Designing a nanobody against a DUF86 domain-containing protein

The target is a DUF86 domain-containing protein from Gammaproteobacteria, and the sequence used here may be one domain of it.

Target sequence: MDRFGDNYQESILEHVKQCLEELEELQAISTSRTWTRLEYRAAERLLHILIEAAIGYAKQRVKKTAVAIPSDAYQAFEKLVDLNILNAQELVTWKKIIGLRNVLVHDYLNLNRELIKSIIDKQDYKVIADFFAKA

Starting nanobody (VHH): QVQLQESGGGSVQAGGSLRLSCVASGSSISIYDVDWYRQAPGKQRELVAGIFISGYKYYGDFVKGRFTISRDNAKNTVYLQMDSLKPEDTAVYYCAALNFRRAPLFYDYWGHGTQVTVSS

Structure prediction before any mutation:
Amino acid sequence: MDRFGDNYQESILEHVKQCLEELEELQAISTSRTWTRLEYRAAERLLHILIEAAIGYAKQRVKKTAVAIPSDAYQAFEKLVDLNILNAQELVTWKKIIGLRNVLVHDYLNLNRELIKSIIDKQDYKVIADFFAKA
Amino acid sequence: QVQLQESGGGSVQAGGSLRLSCVASGSSISIYDVDWYRQAPGKQRELVAGIFISGYKYYGDFVKGRFTISRDNAKNTVYLQMDSLKPEDTAVYYCAALNFRRAPLFYDYWGHGTQVTVSS
């Protein structure tokens, strides 16, 4: 029976890879036609899943340092700056990404479809992929 | 909607100090993360310092302990204390506010900037 440590991290990275591939497909579609309603919903869910995976990954990295468990997503990324894994500019970017997650989860009525499409079209989600590549 | 106004800039000799103020109106500064940026002519804007609602502070690498950010919610103001100033610090300094609670989190509020000039 697998342990959460290494198997959890491998499972997250596999899931992230699948999410990124699907986001690339949606971006390719967007260059040739307008998304269907289902494709917009897929983009929203894929972004949400990707961001939650990044937050979970950040929390697990902080826990490995024997530092206190982060109380929320913002604190997790603050600790990564304290550990010199992220710099100040990257922290500002992650504040915005966590803000997007909060809208996707808690304030759905304010969700702007043009914003979601812009994130995919500009491939802004790739900053999240880069985060998973950091050691 | 928040409006931001920077002040406290000016000319100073190398090694000197300045304190910048970012005064908010129209809303309480207490519900925003606030960042300071600077931009020299012909250069890209760069992060100088920031402070979260929680009070967590962060600084750009070039600061190297010379600058200190702080917040006074009673005065609706965020400060940037700049010590040991160098000619390389010459730039227009801007404050910016971001609220992470709502969809408008992607809508940055910026001040108009204040000039800092450091002569050798």

The site is almost entirely helical. On the target it runs from Tyr74, Glu78 and Asp82, past the loop residue Asn87, through Ala88, Leu91, Val92, Lys95 and Lys96, and on to Gly99, Asn102, Val103 and His106.

All structures here are predicted, and each verdict on binding is computed from them, not measured. Every mutation is in the binder, which is numbered sequentially rather than by an antibody scheme. Each trial is made on the best design so far and compared with it.

Problem 1. Are D33N, L105M and F106W together favourable or unfavourable for binding?

Solution. Strongly unfavourable, by prediction. The binder's Asp33, in CDR1, forms a salt bridge with target Lys95, while its CDR3 residues Leu105 and Phe106 rest on target Gly99 and Leu115. Asparagine removes the charge and tryptophan demands more room. Either could matter, but the variant has no reliable pose to inspect.

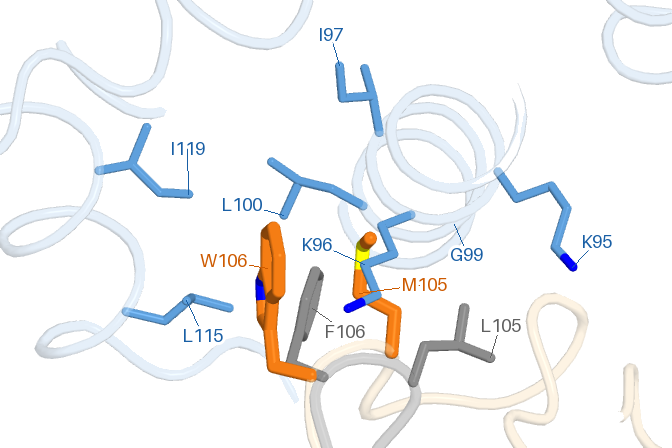
L105M and F106W near target Gly99, Leu100 and Leu115, with old side chains gray, new ones orange and target residues blue. In every panel, a dashed line is a polar contact in that particular model; the text goes by what most predictions agree on, which may be fewer bonds.

Problem 2. Would D33T, F52H and L105E be expected to raise or lower binding?

Solution. Lower it sharply, most likely. The binder's Phe52, in CDR2, lies against target Glu78, Leu91 and Lys95. Histidine makes that ring more polar, threonine cannot keep the salt bridge to target Lys95, and glutamate puts a charge where leucine meets target Gly99. The resulting pose is too uncertain to separate these effects.

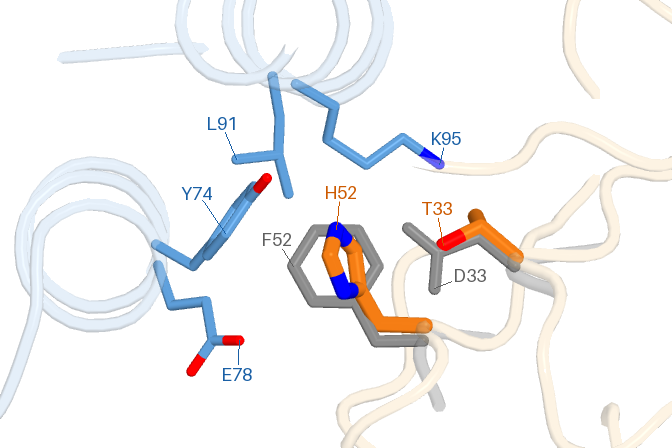
F52H and D33T, laid onto the earlier pose, near target Glu78, Leu91 and Lys95.

Problem 3. Is the variant with Y56E, L98P and D108N an upgrade or a downgrade?

Solution. A large predicted downgrade. The binder's Tyr56, in CDR2, hydrogen-bonds to target Asp82 and the backbone of Glu78, and packs against both and Leu91. Glutamate would face those acids with a like charge. In CDR3, proline replaces a leucine touching target Lys96 and may distort the loop, while Asp108 has no lasting contact to lose. No dependable pose emerges.

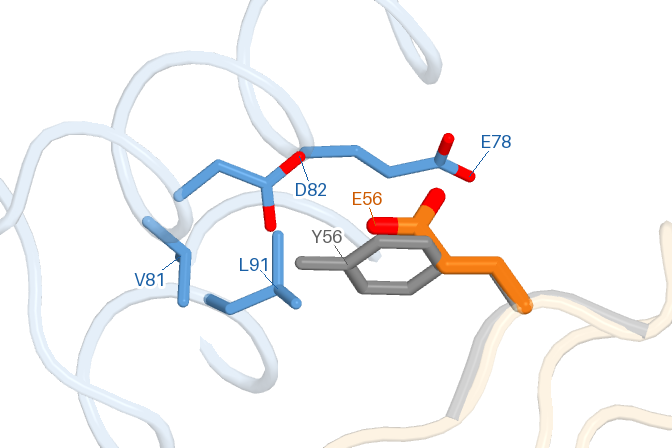
Y56E, laid onto the earlier pose, near target Glu78, Asp82 and Leu91.

Problem 4. How do S54P, Y59Q and D108V alter the way the binder recognises the target?

Solution. Predicted recognition worsens greatly, and the pose becomes uncertain. In CDR2, Ser54 only grazes target Glu78 and Tyr59 only grazes target Ala88, while the binder's Asp108 has no steady partner. Contacts do not explain this loss, though proline might reshape CDR2.

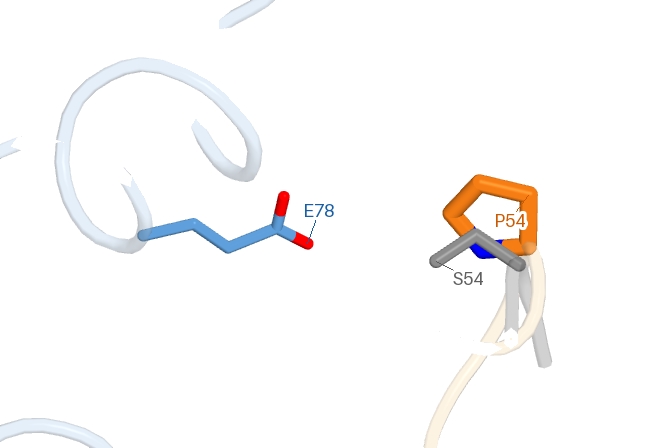
S54P, laid onto the earlier pose, beside target Glu78.

Problem 5. What is the likely effect of K57T and A103L?

Solution. A predicted loss in binding. The binder's Lys57, in CDR2, makes no consistent contact, and its Ala103, in CDR3, sits against target Val103. Leucine might seem a natural partner for valine, but the variant cannot be placed with confidence, and the cause is unclear.

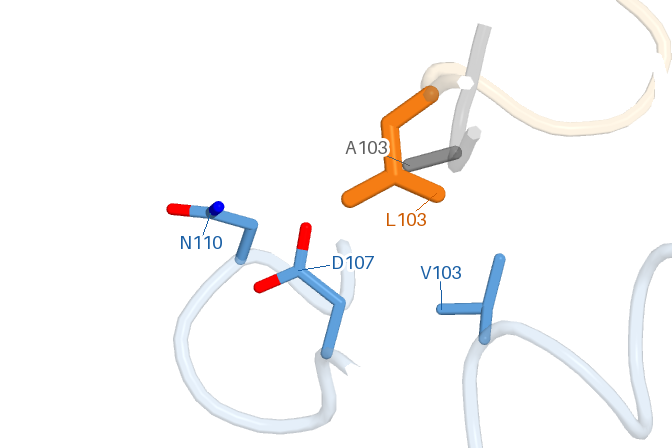
A103L near target Val103, Asp107 and Asn110.

Problem 6. Are A103L and D108E favourable or unfavourable for binding?

Solution. Unfavourable, as modelled. Leucine again replaces the alanine beside target Val103, and glutamate lengthens an acidic side chain that has no steady partner. The pose is again unreliable. The shared leucine may fit poorly in this background, but it has not been tested alone.

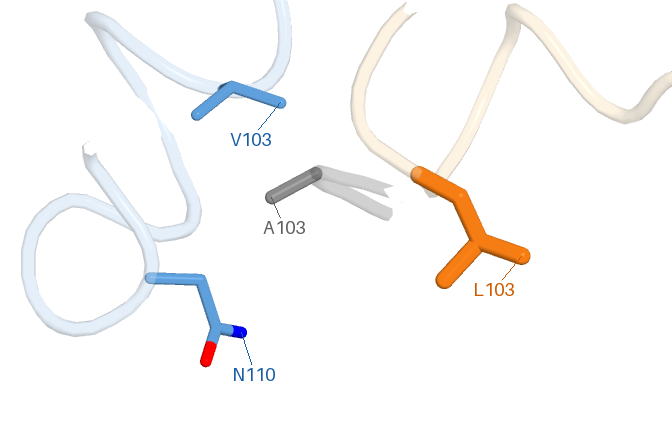
A103L, laid onto the earlier pose, near target Val103 and Asn110.

Problem 7. Should we expect F52Y, Y56T and Y59I to raise or lower binding?

Solution. Lower it a great deal, most likely. All are in CDR2. Tyrosine adds a hydroxyl to the ring beside target Leu91 and Lys95, and isoleucine alters a marginal contact with target Ala88. Threonine keeps a hydroxyl at binder position 56, but probably lacks tyrosine's reach to target Glu78 and Asp82. There is no trustworthy pose to confirm this.

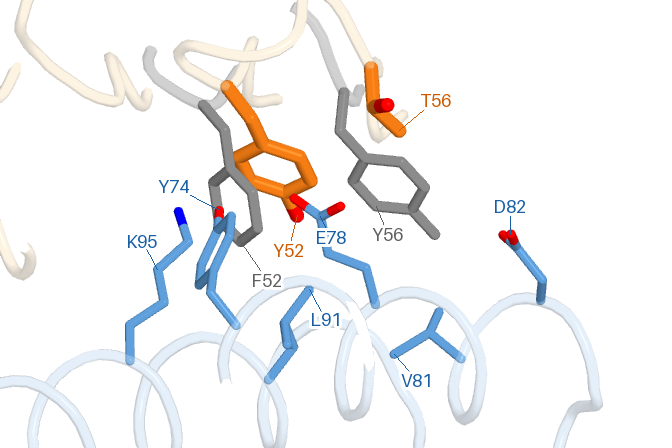
F52Y and Y56T near target Glu78, Asp82, Leu91 and Lys95.

Problem 8. For binding, do D33E and F106L make an upgrade or a downgrade?

Solution. A predicted downgrade, with an uncertain pose. Glutamate keeps the charge that pairs with target Lys95 but holds it farther out, and leucine replaces the ring touching target Leu115. Salt bridges depend on geometry as well as charge, which may be the difficulty, although the leucine could equally be responsible.

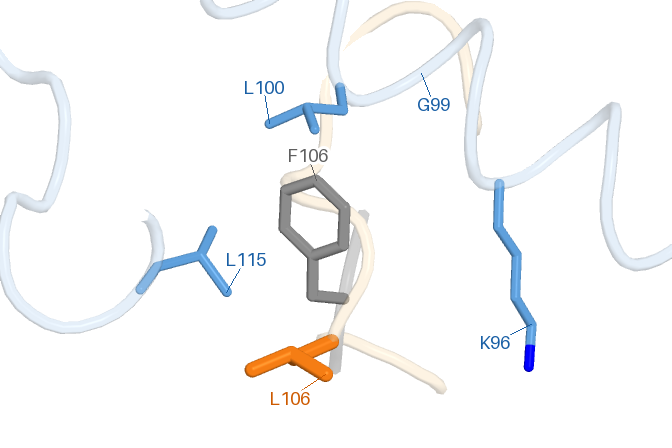
F106L near target Gly99, Leu100 and Leu115.

Problem 9. What do F52Y, Y58F and A103G do to recognition of the target?

Solution. Recognition is predicted to worsen markedly. The binder's Tyr58, in CDR2, packs against target Leu91 and Val92 and hydrogen-bonds to Lys95. Phenylalanine keeps the ring but lacks the bonding hydroxyl. Meanwhile binder position 52 grows, and glycine removes the methyl group beside target Val103. With no settled pose, the blame cannot be divided.

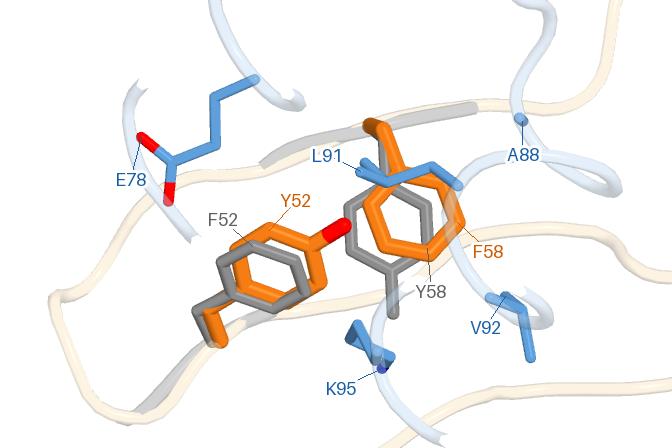
F52Y and Y58F, laid onto the earlier pose, near target Glu78, Leu91, Val92 and Lys95.

Problem 10. What is likely to follow from R102K, L105M and D108S?

Solution. Binding is predicted to weaken, and no pose is well defined. In CDR3, Arg102 just brushes target Val103, Leu105 lies on target Gly99, and Asp108 lacks a regular contact. Lysine preserves charge and methionine preserves hydrophobicity, so the contacts offer little explanation.

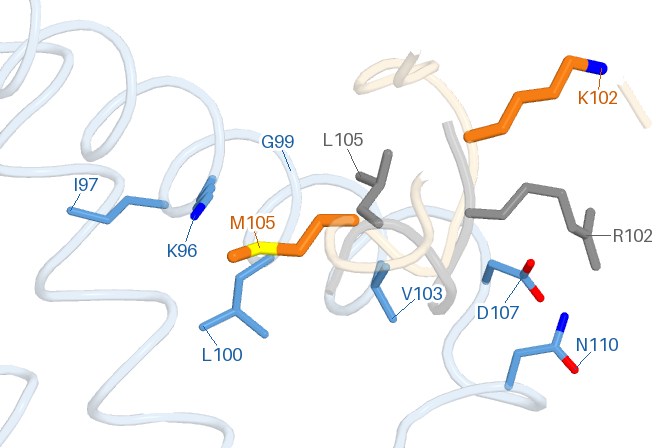
L105M and R102K near target Gly99, Leu100, Val103 and Asp107.

Problem 11. Is the pair Y56R and F100L favourable or unfavourable for binding?

Solution. Very unfavourable, according to the prediction. Arginine might seem to suit target Glu78 and Asp82, but it gives up the tyrosine's ring and hydroxyl. The binder's Phe100, in CDR3, lies against target Tyr74, Lys95 and Lys96, and leucine offers them a smaller surface. The pose is no longer credible, perhaps because these aromatic shapes matter more than added charge.

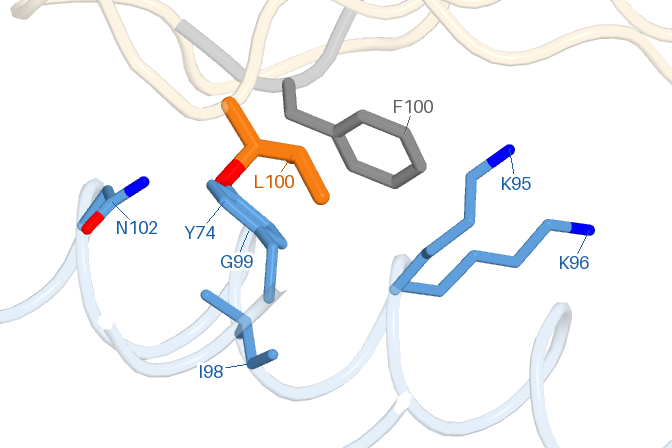
F100L near target Tyr74, Lys95 and Lys96.

Problem 12. Would D35E and Y59L be expected to raise or lower binding?

Solution. Lower it substantially, most likely. The binder's Asp35, in CDR1, also forms a salt bridge with target Lys95, whereas Tyr59 hardly reaches target Ala88. A longer acid may crowd the space around the lysine, but the pose is doubtful, and position 59 could contribute indirectly.

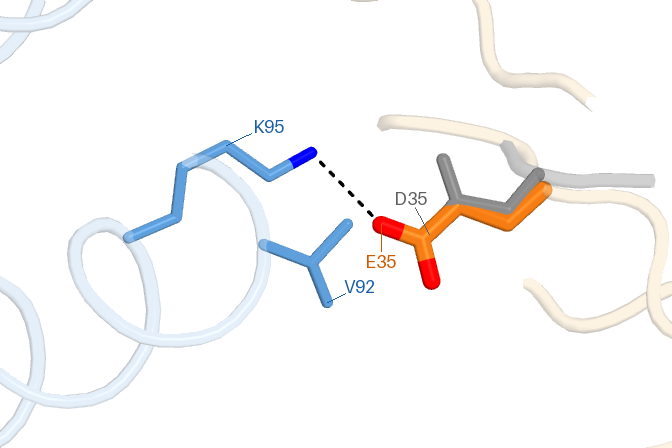
D35E near target Val92 and Lys95.

Problem 13. Does combining D33K with L98E give an upgrade or a downgrade?

Solution. A steep downgrade is predicted. Lysine reverses the charge facing target Lys95, presumably turning attraction into repulsion. Glutamate could in principle pair with target Lys96, which the binder's Leu98 touches, but no reliable pose supports that idea.

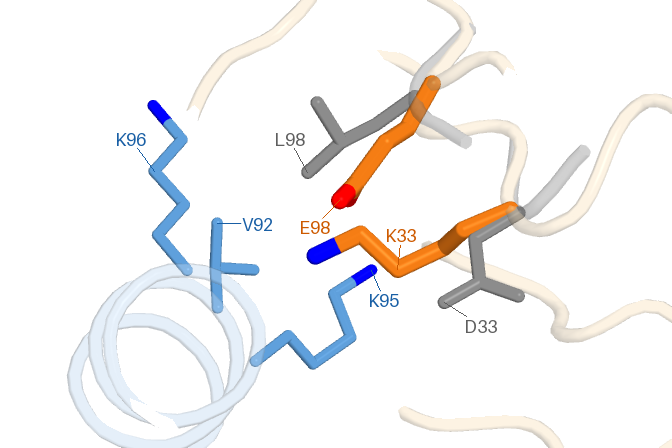
L98E and D33K, laid onto the earlier pose, near target Val92, Lys95 and Lys96.

Problem 14. How is recognition of the target altered by F52S, A103L and D108E?

Solution. Predicted recognition improves greatly. Where the binder's Phe52 packs against target Glu78, Leu91 and Lys95, serine only skims Glu78 and Lys95. The binder's Leu103 makes slight contact with target Gly99, in place of alanine's packing on Val103. Its Glu108 gains a salt bridge with target Lys96, while its Asp35 loses the one with Lys95.

Trial 6 has the same A103L and D108E and fares poorly, so F52S makes the difference in this background. A small side chain may let the binder settle where a ring obstructs it, which also fits the losses with histidine and tyrosine. All three mutations are carried forward in the new best design so far.

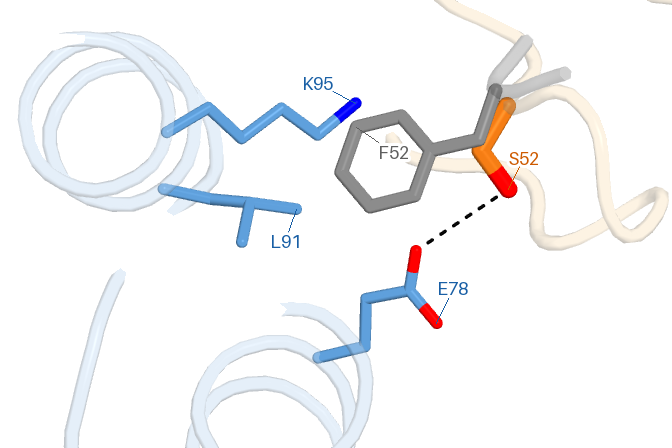
F52S near target Glu78, Leu91 and Lys95.

Problem 15. What is the likely effect of Y56V and Y58E?

Solution. A heavy loss in binding is predicted. Valine cannot reproduce the hydrogen bonds from the binder's Tyr56 to target Glu78 and Asp82. The binder's Tyr58 now covers target Ala88, Leu91 and Val92 while bonding to Lys95. Glutamate might suit the lysine, but is a poor match for that nonpolar patch. The variant finds no convincing pose.

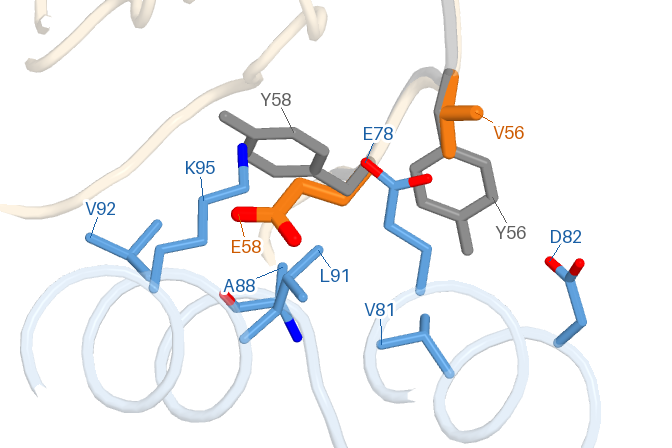
Y58E and Y56V, laid onto the earlier pose, near target Glu78, Asp82, Leu91, Val92 and Lys95.

Problem 16. Taken together, are D33E, Y56N and F106Y favourable or unfavourable for binding?

Solution. Highly unfavourable, as computed, with the pose left in doubt. The binder's Phe106 has no steady contact at this stage, so suspicion falls more on the other changes. Glutamate lengthens the partner of target Lys95, and asparagine, though able to hydrogen-bond, is probably too short to replace tyrosine against target Glu78 and Asp82.

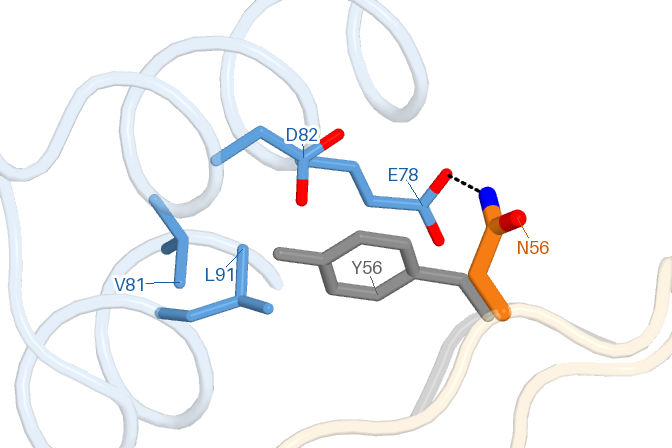
Y56N near target Glu78, Asp82 and Leu91.

Problem 17. Are R101G and P104S expected to raise or lower binding?

Solution. Raise it, most likely. In CDR3, Arg101 gives up a salt bridge with target Asp72 and packing on Tyr74, but the glycine's backbone hydrogen-bonds to target Asn102. Pro104 only brushes target Val103 and Asn110, whereas serine hydrogen-bonds to the backbone of target Asn102 and both bonds to and packs against His106.

Neighbouring contacts shift too. The binder's Phe100 trades packing on target Tyr74 for Val92, its Arg102 takes up Tyr74, its Phe106 gains target Val103, and its Glu108 loses the bridge to Lys96. A more flexible loop plausibly fits the helix better, though neither mutation can be credited alone. Both are carried forward in the new best design so far.

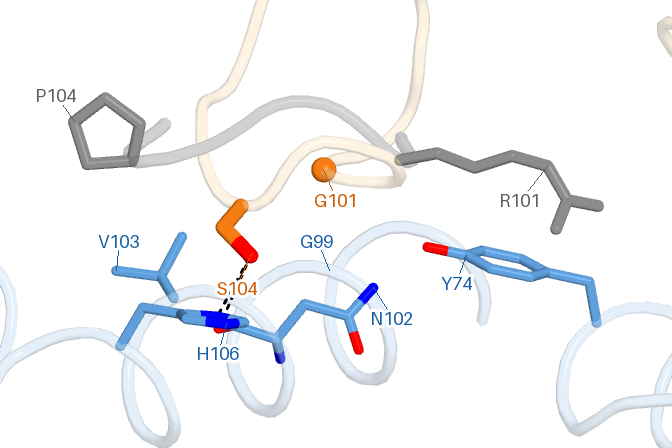
P104S and R101G near target Tyr74, Asn102, Val103 and His106, with the old binder laid onto the new pose.

Problem 18. Is the variant with Y56L and F106R an upgrade or a downgrade?

Solution. A major predicted downgrade. Leucine still touches target Glu78, but loses tyrosine's hydrogen bonds and its packing on Asp82. The binder's Phe106 now lies over target Gly99, Leu100 and Val103, and charged arginine finds no stable contact with this nonpolar surface. The binder's Ser104 also loses its hydrogen bonds to target Asn102 and His106, and its Phe100 leaves target Val92. A new hydrogen bond from the binder's Ser54 to target Glu78 apparently cannot compensate.

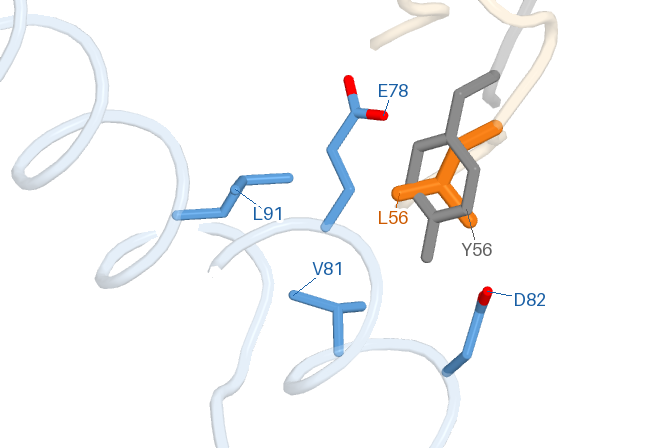
Y56L near target Glu78, Val81, Asp82 and Leu91.

The best design overall is that of trial 17, carrying F52S, R101G, A103L, P104S and D108E. Its modelled interface is confident, and its predicted binding is far better than at the start.

Final sequence: QVQLQESGGGSVQAGGSLRLSCVASGSSISIYDVDWYRQAPGKQRELVAGISISGYKYYGDFVKGRFTISRDNAKNTVYLQMDSLKPEDTAVYYCAALNFGRLSLFYEYWGHGTQVTVSS

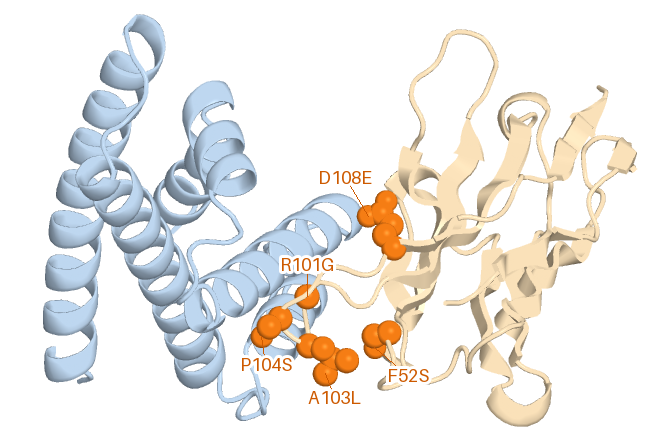
The whole final complex, with the target pale blue, the binder pale orange and side chains that differ from the start as orange spheres.

What, then, does this target want? The predictions favour an aspartate at binder position 33 to pair with target Lys95. They favour tyrosine at 56, bonding to target Glu78 and Asp82, and tyrosine at 58, covering target Ala88 and Leu91 while bonding to Lys95. Nearby, the binder's framework Leu47 rests on target Ala88 and Val92, and position 52 does best with a small serine.

In CDR3, the predictions favour phenylalanine at 100, against target Val92, Lys95 and Lys96 with a backbone hydrogen bond to Tyr74, and phenylalanine at 106, over target Gly99, Leu100 and Val103. Between them, the binder's Gly101 and Ser104 supply hydrogen bonds to target Asn102, the serine also engages His106, and the binder's Arg102 leans on target Tyr74.

The predictions discourage a ring at binder position 52, a charge at 106, and replacing Asp33, Tyr56 or Tyr58, even with similar residues. Because every trial combines mutations, these preferences are inferences, and a mutation that appears in a losing variant may still belong in a better design.